Side-chain edits in a minibinder against a Bacillaceae acyl-CoA thioester hydrolase

The target was an acyl-CoA thioester hydrolase from Bacillaceae, or possibly one domain of it: MHKTTSRIQIRYGETDQMGVVYHANYVIYLEIGRTDFLASLGFKYNEMEESGYVSPVLSIDVHYKKALRYGDTATVYTWLEAYDGLKMTYGYTIVNENGETAVAAKSVHLCVTREGFRPVRVRTAFPELNKAYKLVLEGDA

The starting design was a 64-residue minibinder: SDYSDEEILFLALKALGFSARNYGLSKERVEKAGENLLEEAKEISPKVYEEAKRMVDEILKELS

Structure prediction before any mutation:
Amino acid sequence: MHKTTSRIQIRYGETDQMGVVYHANYVIYLEIGRTDFLASLGFKYNEMEESGYVSPVLSIDVHYKKALRYGDTATVYTWLEAYDGLKMTYGYTIVNENGETAVAAKSVHLCVTREGFRPVRVRTAFPELNKAYKLVLEGDA
Amino acid sequence: SDYSDEEILFLALKALGFSARNYGLSKERVEKAGENLLEEAKEISPKVYEEAKRMVDEILKELS
């Protein structure tokens, strides 16, 4: 399975009064991981937007297992869980410095036109990304 | 892996709703996107249009 890693330095502003990362900030770490995953396939979100598309979220599922604290370094592992030409499902784990899982998550996304929010198949908008997604999934078998 | 036009439309409406609630889309942007999706819904059927309209109206109502 093709997995990318993203290193996150936990900042004080991301934590609550007890120095523990506030749960909403984990979604930002997932986005960082997803961005790096696309970059590993030769693709960037800003280039998608410049081409007139965005990739909105349909759903996010997050399971909190261990706290992360100010001063920790965390690693986000990101992979493509499923892809059917229209929907992309990403899988994630966030691990602490000891390799223990702090968060496990999944998110589901579409590709739509930025101006009109009209859905597009990835093959139509981004043929090379479509090929890369298919290769990544086939390589897992 | 083939989606009907109706299925694609409702996935886009679900994504619009999620974005509006969680990413702070302006009411104007939701109205414009909703208008375009409703045009697509009309091309499918009056029944699809009615359901899509309800969904767009609900999203806009949630944005105060």

All structures and binding outcomes described here were predicted by computer, and none was measured.

The site combined a largely nonpolar stretch of the target, P56 to I60, with nearby D84, L86 and K87 and a loop bearing F117, R118 and P119. The binder's first helix lay across this surface, making contact through I8, L11, A12, K14, A15, L16 and F18, flanked by the loop residues Y3 and Y23. Its second helix met the target's F117 loop through K32, A33, N36 and E40. Each variant was made from the best design so far, called the baseline, and compared with it. All edits were in the binder.

1. The binder with E40Q was predicted to match the baseline. E40, in the second helix, had formed a salt bridge with target R118, whereas the similarly sized but neutral glutamine only grazed it. Binder R29 gained a hydrogen bond to the backbone of target R114. Either the salt bridge mattered little or the new bond compensated. The edit was not kept.

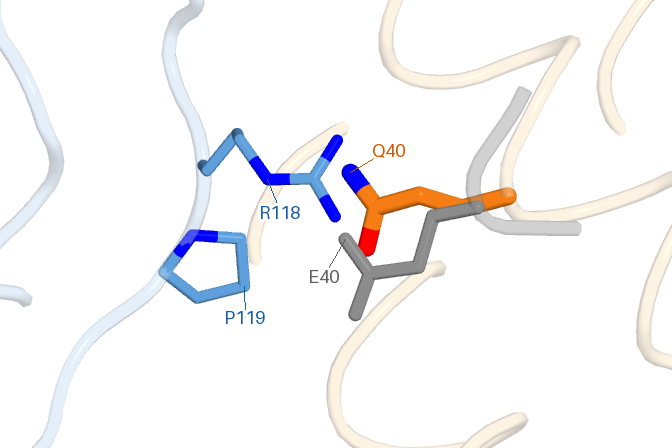
E40Q is shown near target R118 and P119, with the old side chain gray, the new one orange and target residues blue. Only one of the repeated predictions is pictured each time, with dashes for its possible hydrogen bonds; the description keeps to bonds found in a majority of the models.

2. In the modelled complex, E40G was an affinity-neutral change. Glycine removed the side chain, and with it the salt bridge to target R118, leaving no stable contact. Since nothing appeared in its place, the charge pair probably contributed little, as is common for salt bridges exposed to water. The baseline retained E40.

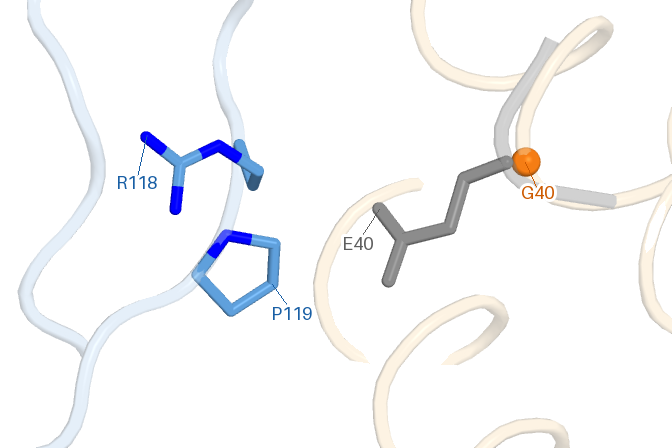
E40G is shown near target R118 and P119.

3. S1A was predicted to leave binding unchanged. The serine at the binder's N-terminus had only brushed target D84, and alanine made no lasting contact. Removing the hydroxyl apparently cost little at this peripheral position, and the edit was set aside.

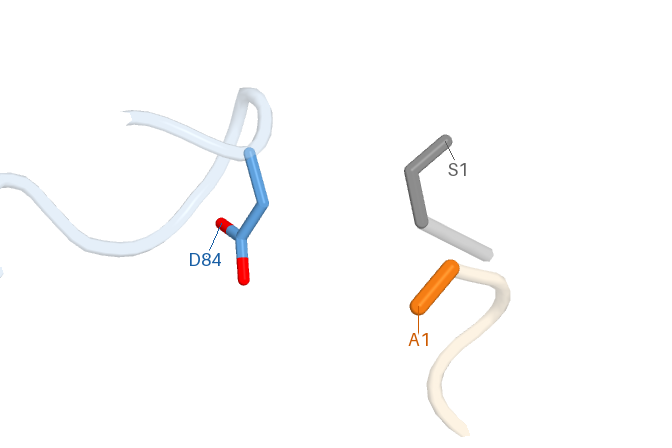
S1A is shown near target D84.

4. The binder bearing A15I/L16I/Y23V underperformed the baseline in the prediction and was discarded. In the first helix, A15 had rested on target P56 and L16 on target F117, while Y23 had met target V57. The variant could not be placed reliably on the target. Crowding at position 15, or the poorer fit of β-branched residues in a helix, could have been responsible, but the edits were not separated.

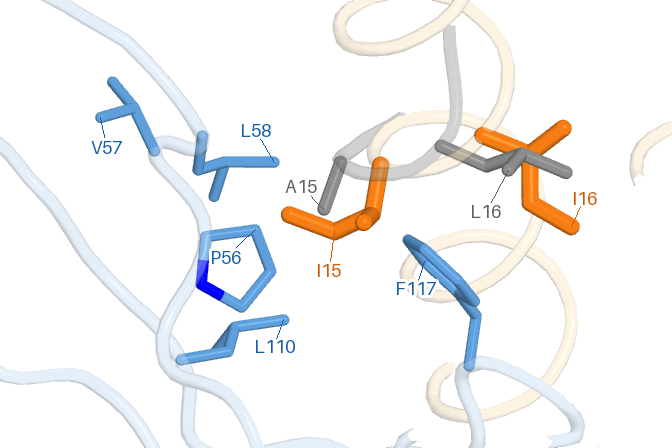
A15I and L16I are shown with target P56, V57, L58, L110 and F117.

5. The binder with L11I/A15G/R29I was predicted to bind less well than the baseline, which stood. L11 had lain against target L58 and K87, and A15 against target P56, while R29 in the second helix had scarcely reached target R114. No dependable bound structure emerged. Glycine may have loosened the first helix while removing a small nonpolar contact, although any of the edits could have contributed.

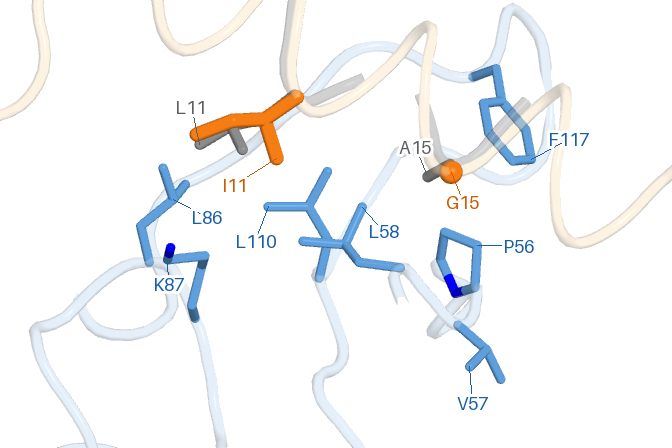
L11I and A15G are shown with target P56, L58, K87 and neighboring residues.

6. Y3K was computed to be an affinity-reducing change and was not kept. From the N-terminal loop, Y3 had hydrogen-bonded to target D84 and nestled against target D84, L86 and K87. With lysine, the binding arrangement became uncertain. Although lysine could in principle pair with the aspartate, its charge seemed a poor substitute for a broad ring tipped with a hydroxyl.

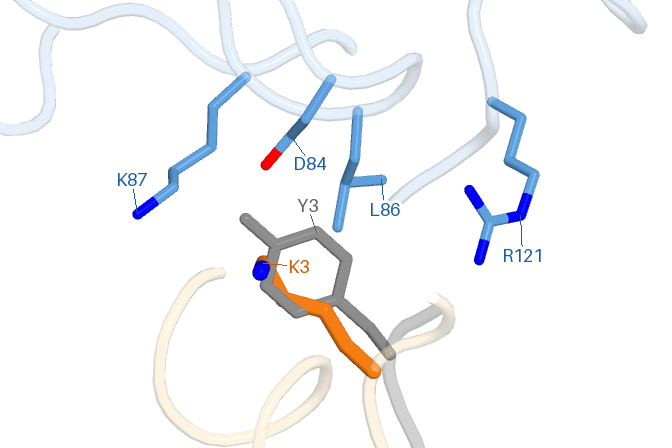
Y3K is shown with target D84, L86, K87 and R121.

7. I8E was predicted to leave binding about the same. I8, in the first helix, had touched target P119; glutamate instead lay against target L86 and formed a salt bridge with target R121. Binder R29 also came close to the like-charged target R114. Gains and losses may have cancelled, and the starting design remained the baseline.

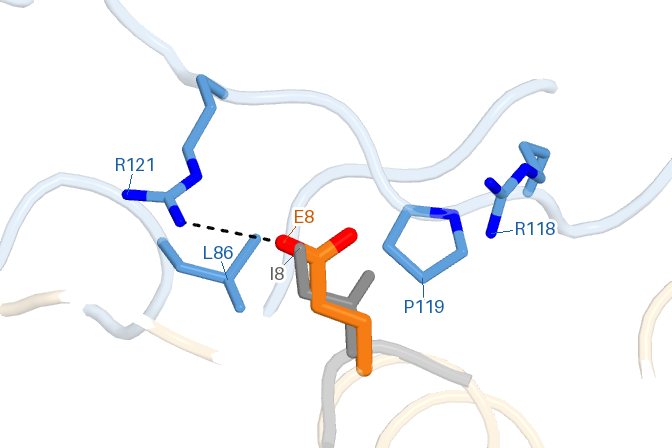
I8E is shown with target L86, R118, P119 and R121.

8. The binder bearing A33H far outperformed the baseline in predicted binding. Both alanine and histidine at this second-helix position contacted target F117, but the imidazole ring offers an aromatic neighbor much more surface than a methyl group does. Binder N36 also gained a hydrogen bond to the backbone of target G116. Together these changes suggested a snugger fit against the target loop, and A33H entered the baseline.

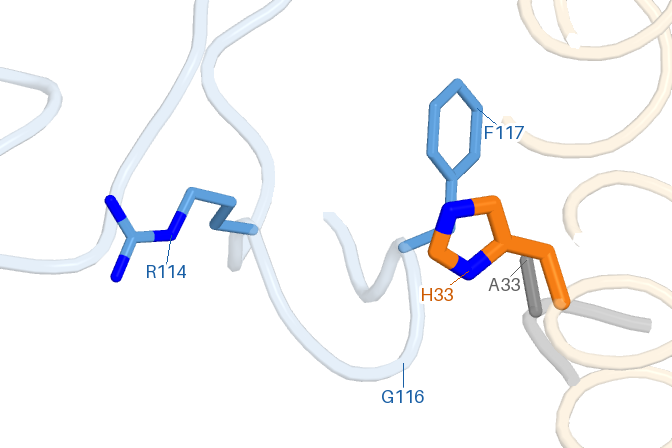
A33H is shown with target R114, G116 and F117.

9. The binder with L11I/K14Y/H33A was predicted to fall far below the baseline and was dropped. L11 had contacted target L58 and K87, K14 target L58, and H33 target F117; the variant had no trustworthy placement. Undoing the histidine edit probably explained much of the loss, leaving the effects of the two first-helix edits unknown.

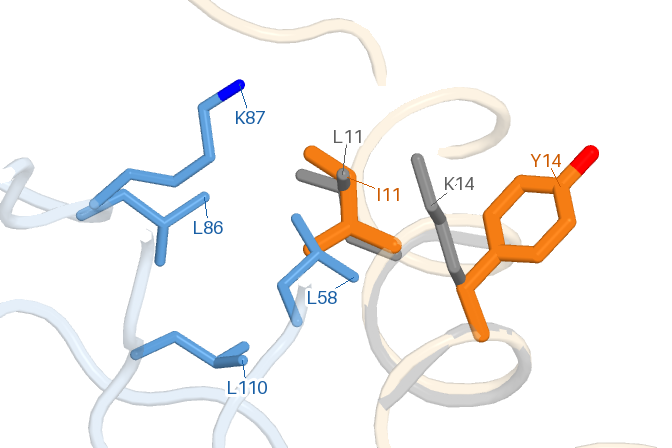
L11I and K14Y are shown with target L58, L86, K87 and L110.

10. In the modelled complex, I8M was an affinity-enhancing change. Methionine preserved isoleucine's contact with target P119 and also reached target L86 and R121. Binder Y3 gained a backbone hydrogen bond to target R121, and binder L11 now touched target L110. The flexible, nonpolar chain apparently offered the reach of glutamate without giving up the proline. I8M joined A33H in the baseline.

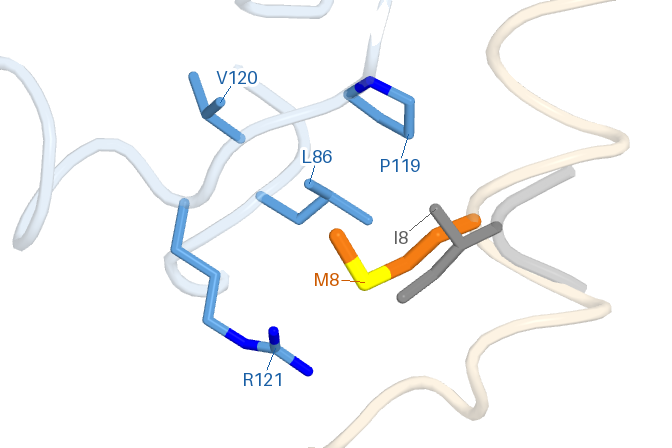
I8M is shown with target L86, P119, V120 and R121.

11. L9M/K14F/L16V was predicted to weaken binding greatly and was rejected. Within the first helix, L9 had only skimmed target P119, whereas K14 had leaned on target L58 and L16 on target F117. The new complex was too uncertain for its contacts to be read. Valine's shorter reach or phenylalanine's rigid bulk might have disturbed the fit, but neither was tested alone.

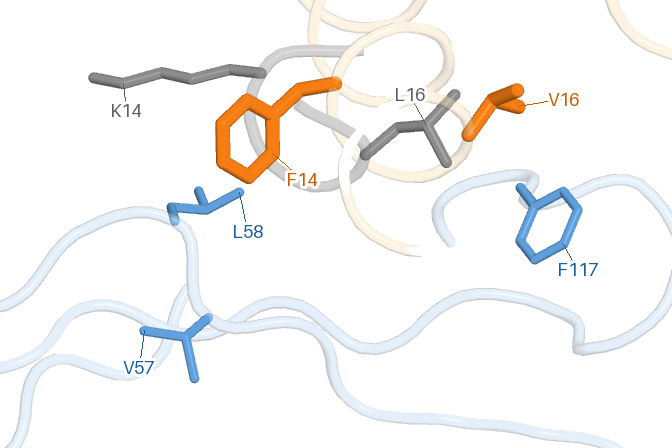
K14F and L16V are shown with target V57, L58 and F117.

12. The binder bearing M8W/A12Y/A15I fell far short of the baseline in the prediction and was not kept. M8 had spanned target L86, P119 and R121, A12 had sat against target P119, and A15 against target P56 and F117. No convincing bound arrangement was found. All three edits added bulk to one face of the first helix, which plausibly prevented its close approach to the target.

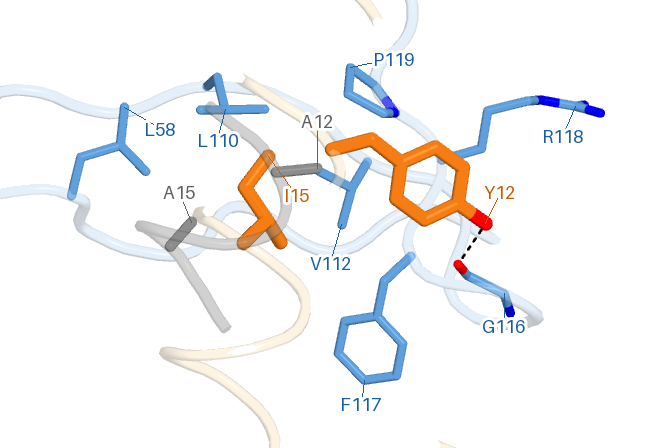
A15I and A12Y are shown with target L58, L110, F117, P119 and neighboring residues.

13. The binder with M8I/L11I/H33A was predicted to underperform the baseline by a wide margin. I8 held target P119 but lost target L86 and R121, and I11 held target L58 and L110 but lost target K87. A33 still touched target F117, while binder Y3 lost its backbone hydrogen bond to target R121. Reversing both accepted edits could account for the decline, so L11I could not be judged. The baseline stood.

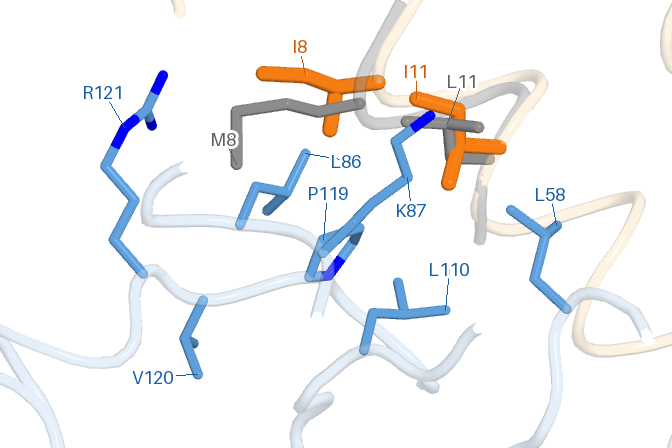
L11I and M8I are shown with target L58, L86, K87, L110, P119 and R121.

14. K14L/H33Y/L37A was computed to be a strongly affinity-reducing change and was discarded. L14 retained lysine's contact with target L58. Y33 stayed on target F117, touched target G116 and hydrogen-bonded to the backbone of target R114, but shortening L37 in the second helix removed its contact with target F117. Binder Y3 and M8 also lost their links to target R121, as did binder L11 with target L110. The gains around the tyrosine seemed outweighed by losses across the interface, though no single edit could be blamed.

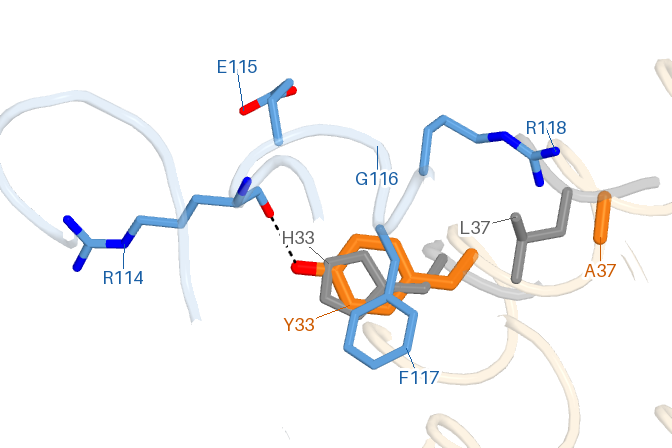
H33Y and L37A are shown with target R114, G116, F117 and neighboring residues.

15. M8Y/L16V/Y23F was predicted to weaken binding sharply and was not kept. Y8 still met target L86 and P119, with a hydrogen bond to target R121 replacing methionine's packing there. V16 and F23 retained the contacts with target F117 and V57, respectively. However, binder Y3 lost its backbone hydrogen bond to target R121, and binder L37 left target F117. These indirect losses suggested a shifted fit, but only partly explained so large a decline.

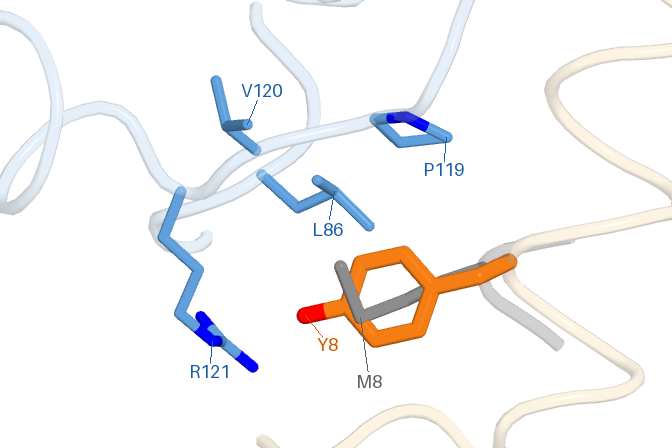
M8Y is shown with target L86, P119, V120 and R121.

16. The binder bearing L16R was predicted to perform far worse than the baseline. Leucine had pressed against target F117, and with arginine the binder had no reliable position on the target. A long, charged side chain was probably hard to accommodate beside the phenyl ring, where it would have to shed water. The baseline kept L16.

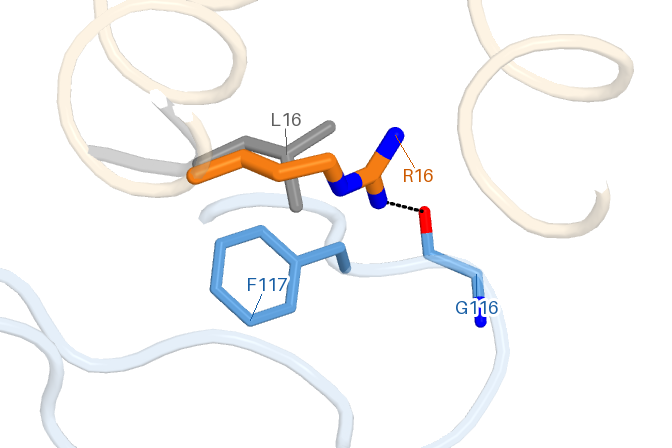
L16R is shown with target G116 and F117.

17. The binder with S1N/F18M/Y23R was predicted to underperform the baseline and was dropped. F18, in the first helix, had covered target V57, L58, S59 and I60, of which methionine reached only L58. R23 lost the tyrosine's contact with target V57, N1 lost serine's marginal one with target D84, and binder L11 parted from target L58. Reduced aromatic coverage of this largely nonpolar stretch was the likeliest cause, although the contributions were not isolated.

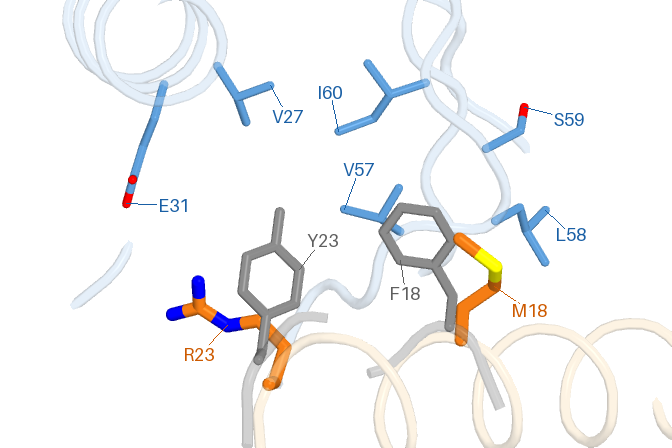
F18M and Y23R are shown with target V27, E31 and V57 to I60.

18. In the modelled complex, E28A/L38I/E40I was an affinity-enhancing change, and all three second-helix edits entered the baseline. Positions 28 and 38 made no stable target contact before or after. I40 gave up the salt bridge to target R118 but still lay against that residue, consistent with the charge being dispensable. The contacts did not explain the gain; better nonpolar packing or a steadier helix was possible, and no edit could be credited alone.

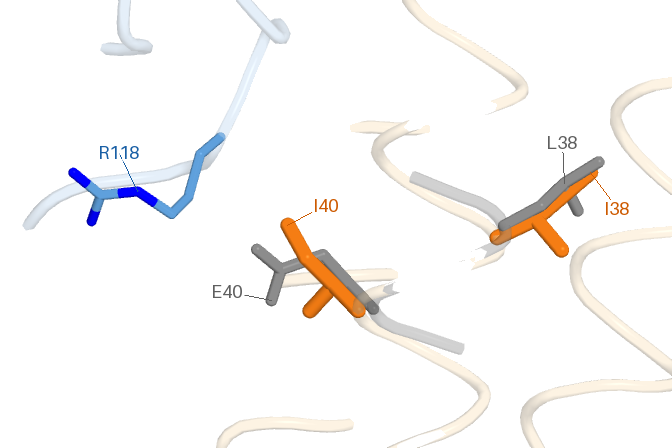
E40I and L38I are shown with target R118.

19. D2N was predicted to leave binding unchanged. In the N-terminal loop, D2 had made only glancing contact with target R121, and the neutral asparagine made none that persisted. Binder S1 gained a hydrogen bond to that arginine, but this peripheral exchange apparently had little net effect. The edit was not kept.

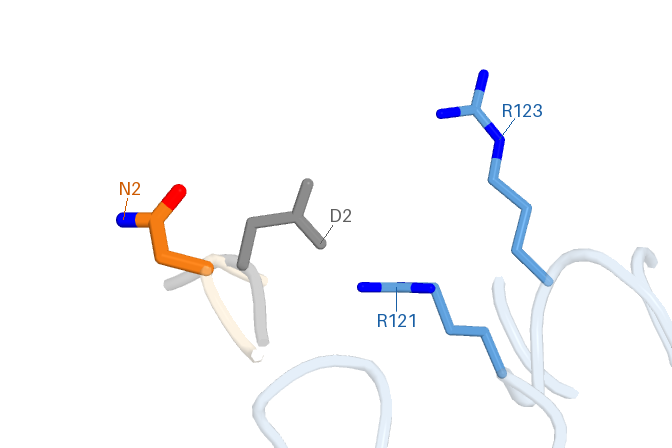
D2N is shown with target R121 and R123.

The best design overall was variant 18, which carried I8M/E28A/A33H/L38I/E40I relative to the start. Its interface was modelled with confidence, and it was predicted to bind far better than the starting design.

Its sequence was: SDYSDEEMLFLALKALGFSARNYGLSKARVEKHGENLIEIAKEISPKVYEEAKRMVDEILKELS

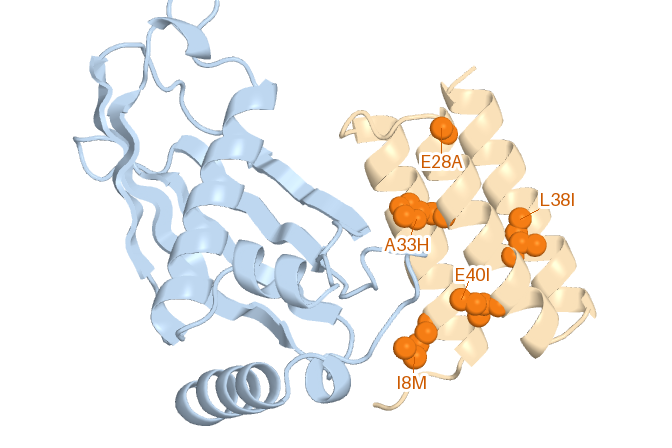
The final complex is shown with the target pale blue, the binder pale orange and the side chains that differ from the start as orange spheres.

The predictions favored a binder that surrounded target F117 with histidine at position 33 and leucines at 16 and 37, supported by a hydrogen bond from binder N36 to the backbone of target G116. They also favored flexible, nonpolar methionine at position 8, reaching target L86, P119, V120 and R121, and tyrosine at position 3 against target D84, L86 and K87. Single edits supported the choices at 3, 8, 16 and 33.

On the less direct evidence of combined edits, the predictions favored keeping binder L11 and K14 against target L58, aromatic F18 and Y23 around target V57, and small alanines at 12 and 15 against the target's prolines. Position 40 needed no salt bridge, and the first two residues tolerated the single edits tried. The predictions argued against lysine at 3, arginine at 16 and a return to alanine at 33, and more tentatively against adding bulk at 8, 12 and 15 together or trimming the nonpolar side chains around target F117.